Antibody Variants Against a Lacticaseibacillus KTSC Domain Protein

The target was a KTSC domain-containing protein from Lacticaseibacillus, or possibly one domain of it: MLTMIEQQTRNDVQISIDDSTFITVVPSAVYNLEVWEYVDGSRPHRMGRMDYKFNRDSFAGFIYRLFPGVDFVKIHDLQKQINPFFDFEV

The starting binder was an antibody Fv: VH: EVQLVQSGAEVKKPGSSVKVSCKASGGSLRSFGVSWVRQAPGQGLEWMGGIVVKYGTINYAQKFQGRVTITADESTSTAYMELSSLRSEDTAVYYCARTLSFDPGLLISWGQGTLVTVSS VL: NFMLTQPHSVSESPGKTVTISCTRSSGSITDVPVYWYQQRPGSAPTTVIYRNKYRLSGVPDRFSGSIDSSSNSASLTISGLKTEDEADYYCQSYDVSLRELVFGGGTKLTVL

Folding the sequences together gives this model.
């Protein structure tokens, strides 16, 4: 259930990383993304937020701090899925 | 909900090998990782290794490098752990546990365990 | 290579509060999340706390996790202790350089 995210932000986009982790665009700025963790029906919690639209080069470091030791190829694969949702003109 | 069901207990001779299976139901094996943890009688938990099928990644604990082989069969949703050159010290309950592809440190749910007894 | 050290055993009466420590030998306890598992006699472990402080679904709110950077330790706290809480408890973290999961030695909790 995504009720907490929808109540805290306008949820235009959600990208699932695995069974329990998803990324959403923060509606109040449209430039931010948040990483949320939801494990087997537990209450979702926010792991982190970044101003993504203009700071894409910081994404790998941001994800690595949330998931120490994660393989860089996984981060790259995830970023390829995210970028289209931030390729809008301001 | 993902459930993990392991193969039955085994009795083995020193020097042989054992292959324990871990069948997942309620989810795709590509949606999570599988770790293997053992526990000798009266002892604590000891991580052996794990696999993340989606990314083709396998990691082994240094202690078991060269003796352990972890594999998976997506078509049967089954992960396997094979331990070779068995000794009496390998007598333990072997558990599989579901983990996450981005968070290999988290073990979410556990199989029921498989007792492997190594005796002369 | 770091170790996680737990007391071998702890005991306390029903209704009271117990805290189980988990001390990291090298590097900072804050570098990587800590996880907690409960194992009742004869059973497989079950997950209680993930990422230092979050309870898995179905875990009573009397279970809580915390981190103390000054003592380089994590703690599992169980308030309102019940006889059903009698079990072994393991902390666990991840060694990034070795790519290995590291378990503490386990703590036997007795509820008297």
């Amino acid at each position: 259930m995504l009720t907490m995210i929808e109540q805290q932000t306008r949820n235009d986009v959600q990208i699932s990383i695995d069974d329990s982790t998803f990324i959403t665009v923060v509606p109040s700025a449209v430039y931010n993304l948040e990483v949320w963790e939801y494990v087997d029906g537990s209450r979702p919690h926010r792991m982190g937020r970044m101003d993504y639209k203009f700071n894409r080069d910081s994404f790998a470091g941001f994800i690595y701090r949330l998931f120490p030791g994660v393989d860089f190829v996984k981060i790259h694969d995830l970023q390829k899925q995210i970028n289209p949702f931030f390729d809008f003109e301001v | 909900e993902v459930q993990l069901v392991q193969s039955g207990a085994e009795v083995k001779k020193p020097g042989s090998s054992v292959k324990v299976s871990c069948k997942a139901s309620g989810g795709s094996l590509r949606s999570f990782g599988v770790s293997w943890v053992r526990q000798a009688p009266g002892q604590g938990l000891e991580w052996m290794g794990g696999i993340v099928v989606k990314y083709g990644t396998i990691n082994y604990a240094q202690k078991f490098q060269g003796r352990v082989t972890i594999t998976a069969d997506e078509s049967t949703s089954t992960a396997y752990m094979e331990l070779s050159s068995l000794r009496s010290e390998d007598t333990a309950v072997y558990y599989c546990a579901r983990t996450l592809s981005f968070d290999p440190g988290l073990l979410i749910s556990w199989g029921q365990g498989t007792l492997v007894t190594v005796s002369s | 290579n770091f170790m996680l050290t737990q007391p071998h055993s702890v005991s306390e009466s029903p209704g009271k509060t117990v805290t189980i420590s988990c001390t990291r030998s090298s590097g900072s306890i804050t570098d990587v999340p800590v996880y907690w598992y409960q194992q009742r006699p004869g059973s497989a472990p079950t997950t209680v706390i993930y990422r230092n402080k979050y309870r898995l679904s179905g875990v009573p709110d009397r279970f809580s996790g915390s981190i103390d950077s000054s003592s380089n330790s994590a703690s599992l706290t169980i308030s309102g202790l019940k006889t059903e809480d009698e079990a072994d408890y393991y902390c666990q973290s991840y060694d990034v350089s070795l790519r290995e999961l590291v378990f503490g030695g386990g703590t036997k909790l007795t509820v008297l």

Binder residues carry H: or L: for the heavy or light chain, target residues have no prefix, and numbering runs sequentially along each chain. The site included an acidic stretch at Asp18 and Asp19, a strand and loop region from Glu37 to Met47, and two helical segments linked by the loop from Phe67 to Asp71. All structures and binding effects described here were computed, and however reasonable they seem, none was measured.

The first step put alanine in place of H:Val52 in CDR-H2, and predicted binding was essentially unchanged. Valine had only grazed Lys74 and alanine made no lasting contact, so there was apparently little to lose. H:Phe102 gained a backbone hydrogen bond to Asp18, but the starting design remained the baseline.

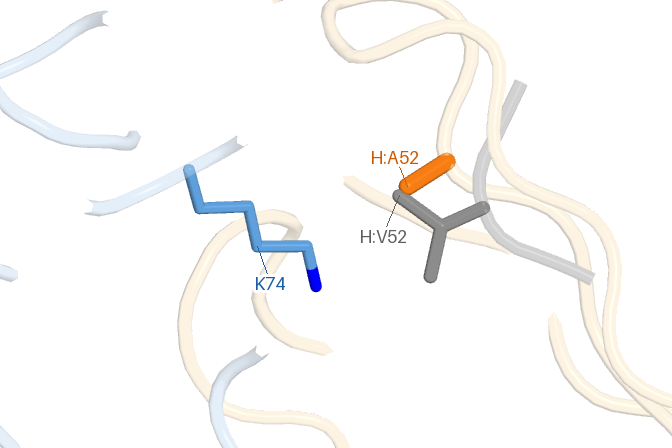
Alanine in place of H:Val52 beside Lys74, with the old side chain gray, the new one orange and target residues blue. Here and below, any dashes link polar atoms that lie close in one sampled model; the text counts only contacts that most of the models share.

With valine in place of the framework residue L:Tyr50, the design ranked far worse. Tyrosine had lain against Glu37, Val39 and His45 and hydrogen-bonded to Ser42, whereas the variant could not be placed reliably on the target. Valine probably lacked the reach to cover this surface, and it had no hydroxyl to offer.

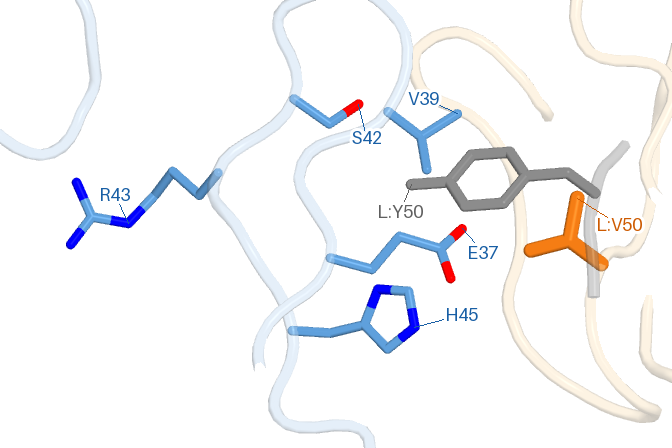
Valine in place of L:Tyr50, with Glu37, Val39, Ser42 and His45.

Tyrosine in place of H:Thr57 in CDR-H2, together with tryptophan in place of L:Val32 in CDR-L1, came out far behind in the prediction. Threonine had just brushed Asp71 and Lys74, as valine had Pro68. No dependable complex emerged. Large rings may have crowded these margins, though the slight original contacts did not explain the result.

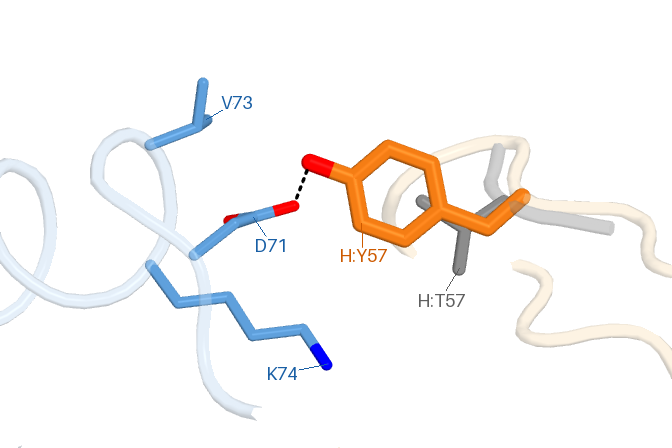
Tyrosine in place of H:Thr57, with Asp71, Val73 and Lys74.

Histidine in place of H:Ser31 in CDR-H1 and glutamine in place of L:Val96 in CDR-L3 were jointly predicted to be harmful. Histidine rested on Asp19, which serine had hardly reached, but H:Phe32 lost its own contact there. Glutamine kept valine's contact with Pro68 and exchanged Gly69 for a hydrogen bond to Tyr64, while L:Val32 settled against Pro68 and L:Tyr94 against Gly69. These mixed changes gave no clear reason for the decline.

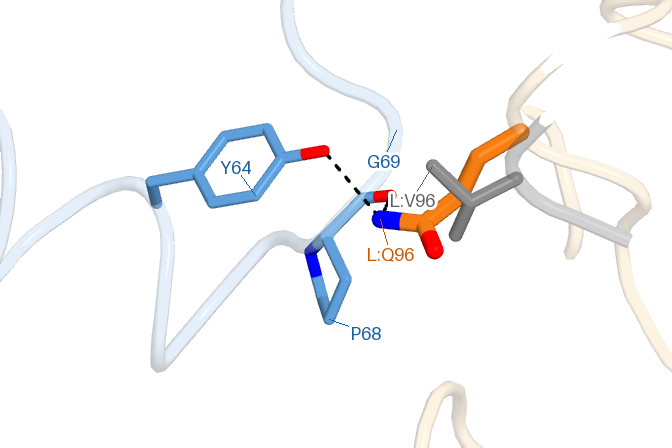
Glutamine in place of L:Val96, with Tyr64, Pro68 and Gly69.

The next step put glutamate in place of H:Tyr55 in CDR-H2 and leucine in place of L:Arg99 in CDR-L3, and predicted binding was weaker. A salt bridge to Lys74 replaced tyrosine's packing against it, and leucine could not keep arginine's hydrogen bond to the Gly69 backbone. H:Phe102 also drew away from Ile63 and Leu78. The losses seemingly outweighed both the salt bridge and new hydrogen bonds from L:Tyr50 to His45 and from L:Tyr94 to the Pro68 backbone.

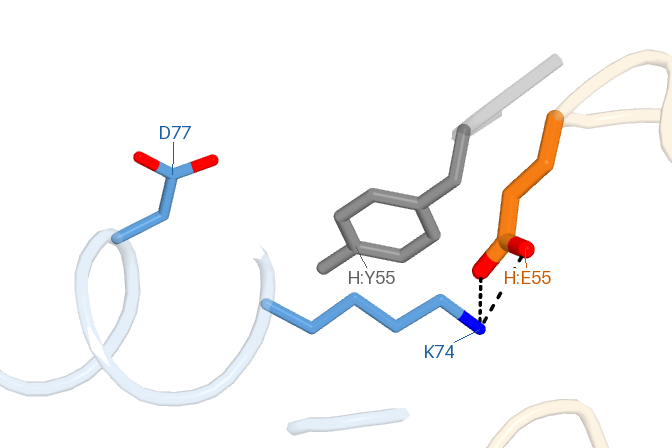
Glutamate in place of H:Tyr55, with Lys74 and Asp77.

Arginine in place of H:Phe102 in CDR-H3, paired with serine in place of L:Tyr54 in CDR-L2, ranked far worse. Phenylalanine had occupied a largely hydrophobic pocket formed by Ile17, Ile63, Phe67, Val70, Lys74 and Leu78, and tyrosine had leaned on His45. The variant had no trustworthy binding geometry. A charge was probably ill suited to that pocket, although losing the tyrosine ring may also have mattered.

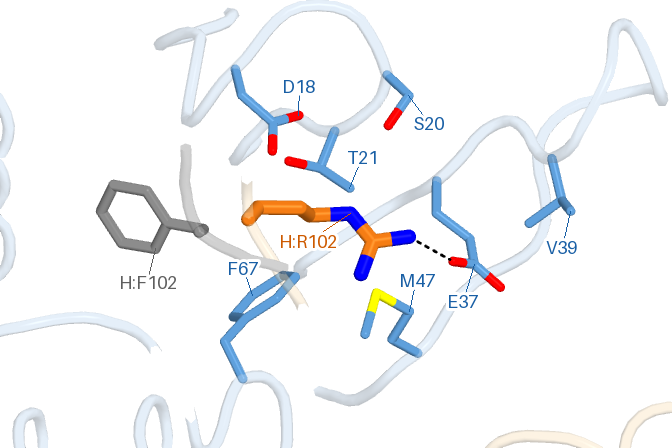
Arginine in place of H:Phe102, with Asp18, Ser20, Glu37, Val39, Met47 and Phe67.

Aspartate in place of H:Val52, with asparagine in place of H:Leu100 in CDR-H3, came out ahead in the prediction and became the baseline. Where valine had scarcely met Lys74, aspartate formed a salt bridge. Asparagine preserved leucine's contact with Asp18 and added a hydrogen bond to Ser20. Each mutation gave a polar part of the target a polar partner, a plausible source of the gain, but their shares could not be separated.

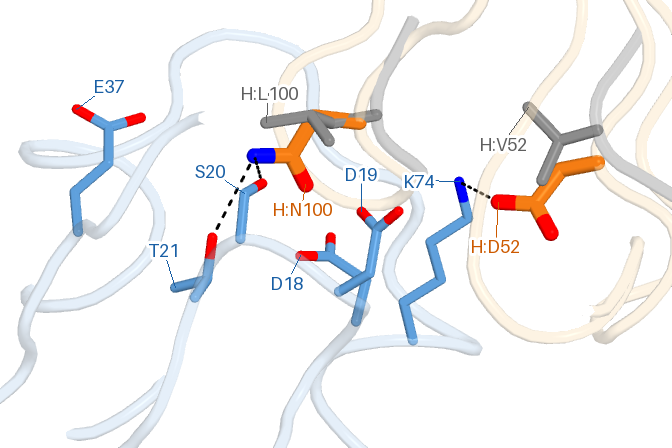
Asparagine in place of H:Leu100 and aspartate in place of H:Val52, with Asp18, Ser20 and Lys74.

Tyrosine in place of H:Arg98 in CDR-H3 made predicted binding much weaker. Arginine had formed salt bridges with Asp19 and Asp40, linking separate loops of the target, while tyrosine only skimmed Asp19. The backbone hydrogen bond between H:Ser31 and Asp19 also disappeared, as did the packing of L:Arg51 against Glu37. Removing the positive charge between the aspartates was the likeliest cause.

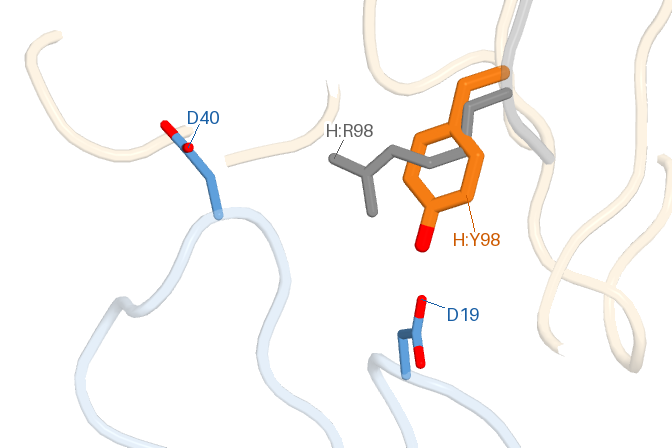
Tyrosine in place of H:Arg98, with Asp19 and Asp40.

Asparagine in place of L:Tyr50 and histidine in place of its CDR-L2 neighbor L:Arg51 were together predicted to be very harmful. Tyrosine had covered Glu37, Val39 and His45. Arginine had lain against Glu37 and Met47, forming a salt bridge with the former and a hydrogen bond to the Leu66 backbone. The variant's placement was uncertain, perhaps because the shorter, largely neutral replacements offered neither the same surface nor the same charge.

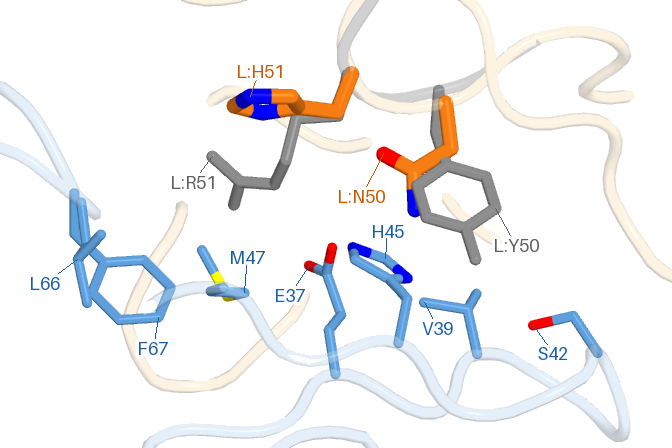
Histidine in place of L:Arg51 and asparagine in place of L:Tyr50, overlaid on the baseline pose, with Glu37, Val39, His45, Met47 and Leu66.

With methionine in place of H:Phe102, the design ranked about the same, and the baseline kept phenylalanine. Methionine still touched Ile17, Phe67 and Val70, though no longer Ile63, Lys74 or Leu78. This suggested that a sizeable, flexible hydrophobic side chain could stand in for the aromatic ring.

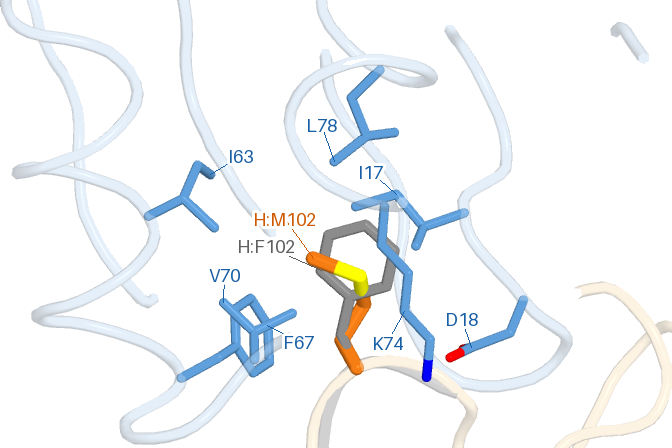
Methionine in place of H:Phe102, with Ile17, Ile63, Phe67, Val70, Lys74 and Leu78.

Lysine in place of H:Phe32 in CDR-H1 was predicted to be harmless but brought no gain and was not kept. It lay against Asp19 as phenylalanine had and added a salt bridge, while H:Ser31 lost its backbone hydrogen bond to that residue. The changes may have offset each other, and ion pairs often yield little once the cost of shedding water is paid.

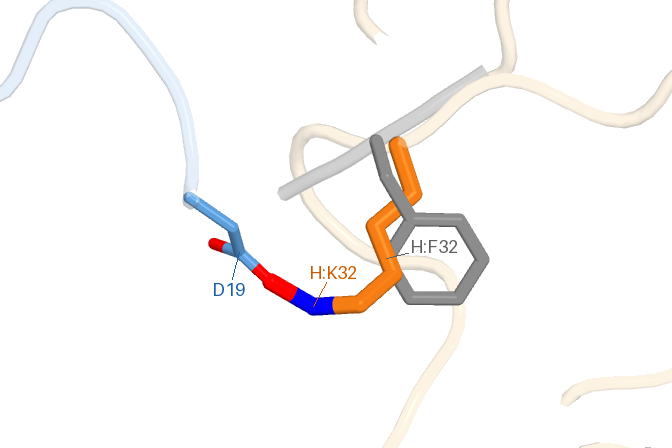
Lysine in place of H:Phe32, with Asp19.

Another step put isoleucine in place of both H:Ser101 in CDR-H3 and L:Ser57 in CDR-L2. Predicted binding was stronger, and both mutations entered the baseline. H:Ile101 retained the backbone hydrogen bonds to Asp18 and Lys74 and now packed against both residues as well. L:Ile57 stayed against Gly41 and gained a backbone hydrogen bond to Ser42, while L:Tyr50 lost its bond to that serine. Added packing was a reasonable explanation, although this step alone could not assign the credit.

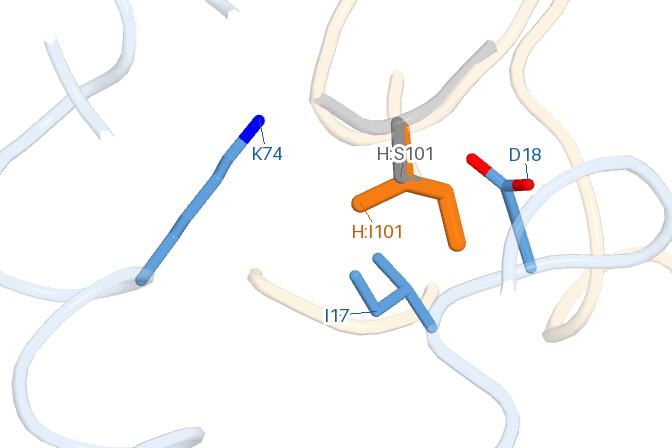
Isoleucine in place of H:Ser101, with Ile17, Asp18 and Lys74.

Glutamate in place of H:Phe102, with serine back in place of L:Ile57, fell far behind in the prediction. Phenylalanine had filled its pocket and isoleucine had met Gly41 and Ser42, but the variant found no convincing position. Burying a carboxylate among hydrophobic side chains is generally costly and probably contributed, though the light-chain mutation was not tested separately.

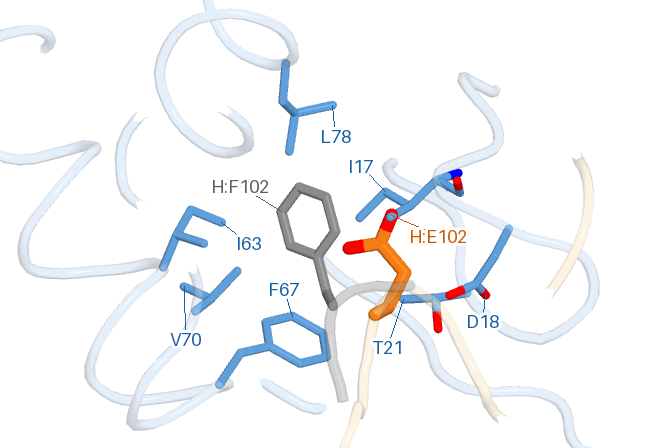
Glutamate in place of H:Phe102, overlaid on the baseline pose, with Ile17, Ile63, Phe67, Val70 and Leu78.

Phenylalanine in place of H:Leu106 in CDR-H3 ranked better and was carried forward. Leucine had made only glancing contact with Glu37 and Val39, whereas the larger ring sat against Val39, which H:Ile108 ceased to touch. H:Asn100 shifted its hydrogen bond from Ser20 to Asp18, and H:Asp103 no longer lay close to the like charge of Glu37. The benefit may have come from closer packing, reduced repulsion or both.

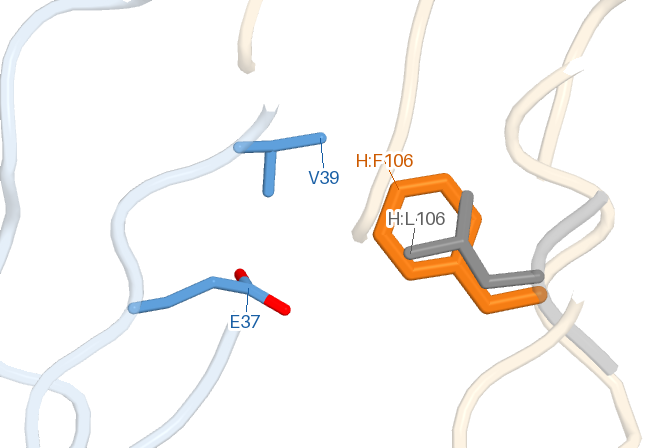
Phenylalanine in place of H:Leu106, with Glu37 and Val39.

With serine back in place of H:Ile101, predicted binding was weaker, so isoleucine stayed. The backbone hydrogen bonds to Asp18 and Lys74 survived, and H:Asn100 regained its bond to Ser20, but the packing that isoleucine had supplied was gone. This single reversal supported the inference that its side chain contributed in its own right.

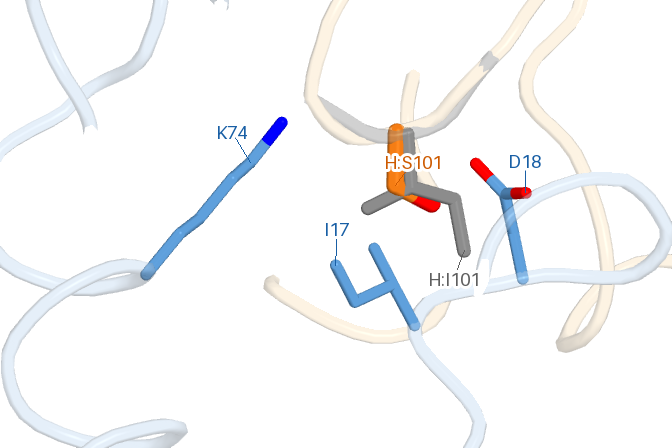
Serine in place of H:Ile101, with Ile17, Asp18 and Lys74.

Alanine in place of H:Phe102 was predicted to be harmful and was not adopted. Within the pocket, alanine reached only Phe67. It made a backbone hydrogen bond to Asp18, while H:Asn100 lost its own bond there. Since methionine had been tolerated, the pocket appeared to need bulk as well as nonpolar character.

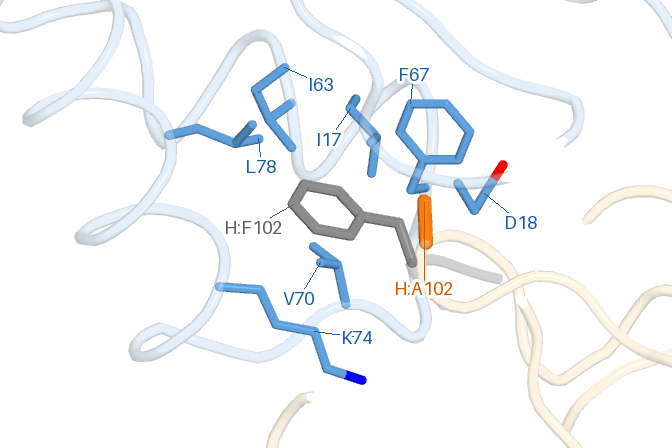
Alanine in place of H:Phe102, with Ile17, Asp18, Ile63, Phe67, Val70 and Leu78.

The best design overall carried H:Asp52, H:Asn100, H:Ile101, H:Phe106 and L:Ile57. It ranked far better than the start, and its interface was predicted with confidence.

Its sequence was: VH: EVQLVQSGAEVKKPGSSVKVSCKASGGSLRSFGVSWVRQAPGQGLEWMGGIDVKYGTINYAQKFQGRVTITADESTSTAYMELSSLRSEDTAVYYCARTNIFDPGFLISWGQGTLVTVSS VL: NFMLTQPHSVSESPGKTVTISCTRSSGSITDVPVYWYQQRPGSAPTTVIYRNKYRLIGVPDRFSGSIDSSSNSASLTISGLKTEDEADYYCQSYDVSLRELVFGGGTKLTVL

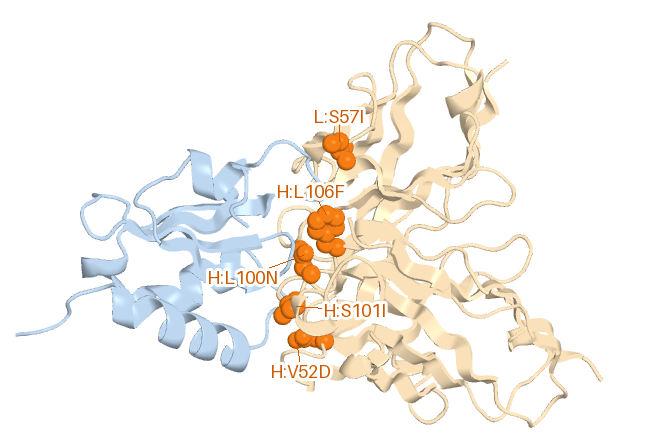
The whole final complex, with the target pale blue, the binder pale orange and side chains that differ from the start as orange spheres.

Against this target, the predictions favored an interface centered on CDR-H3: a large hydrophobic side chain, phenylalanine or methionine, at H:102 in the pocket around Ile17, Phe67 and Val70, and arginine at H:98 between Asp19 and Asp40. They preferred isoleucine to serine at H:101, against Asp18 and Lys74, and phenylalanine to leucine at H:106, over Val39. Aspartate at H:52 facing Lys74 and asparagine at H:100 beside Asp18 were favored as a pair. On the light chain they favored tyrosine at L:50 across Glu37, Val39 and His45, while support for L:Arg51 and L:Ile57 came only from paired mutations.

The predictions argued against shrinking H:Phe102 to alanine or L:Tyr50 to valine, and against trading the charge of H:Arg98 for tyrosine. On the less certain evidence of paired mutations, they also argued against a charge of either sign at H:102 and against bulky rings at H:57 and L:32 together. A new salt bridge or hydrogen bond did not by itself ensure stronger predicted binding, and the favored variants added their contacts while keeping the pocket filled and the acidic loops paired with arginine.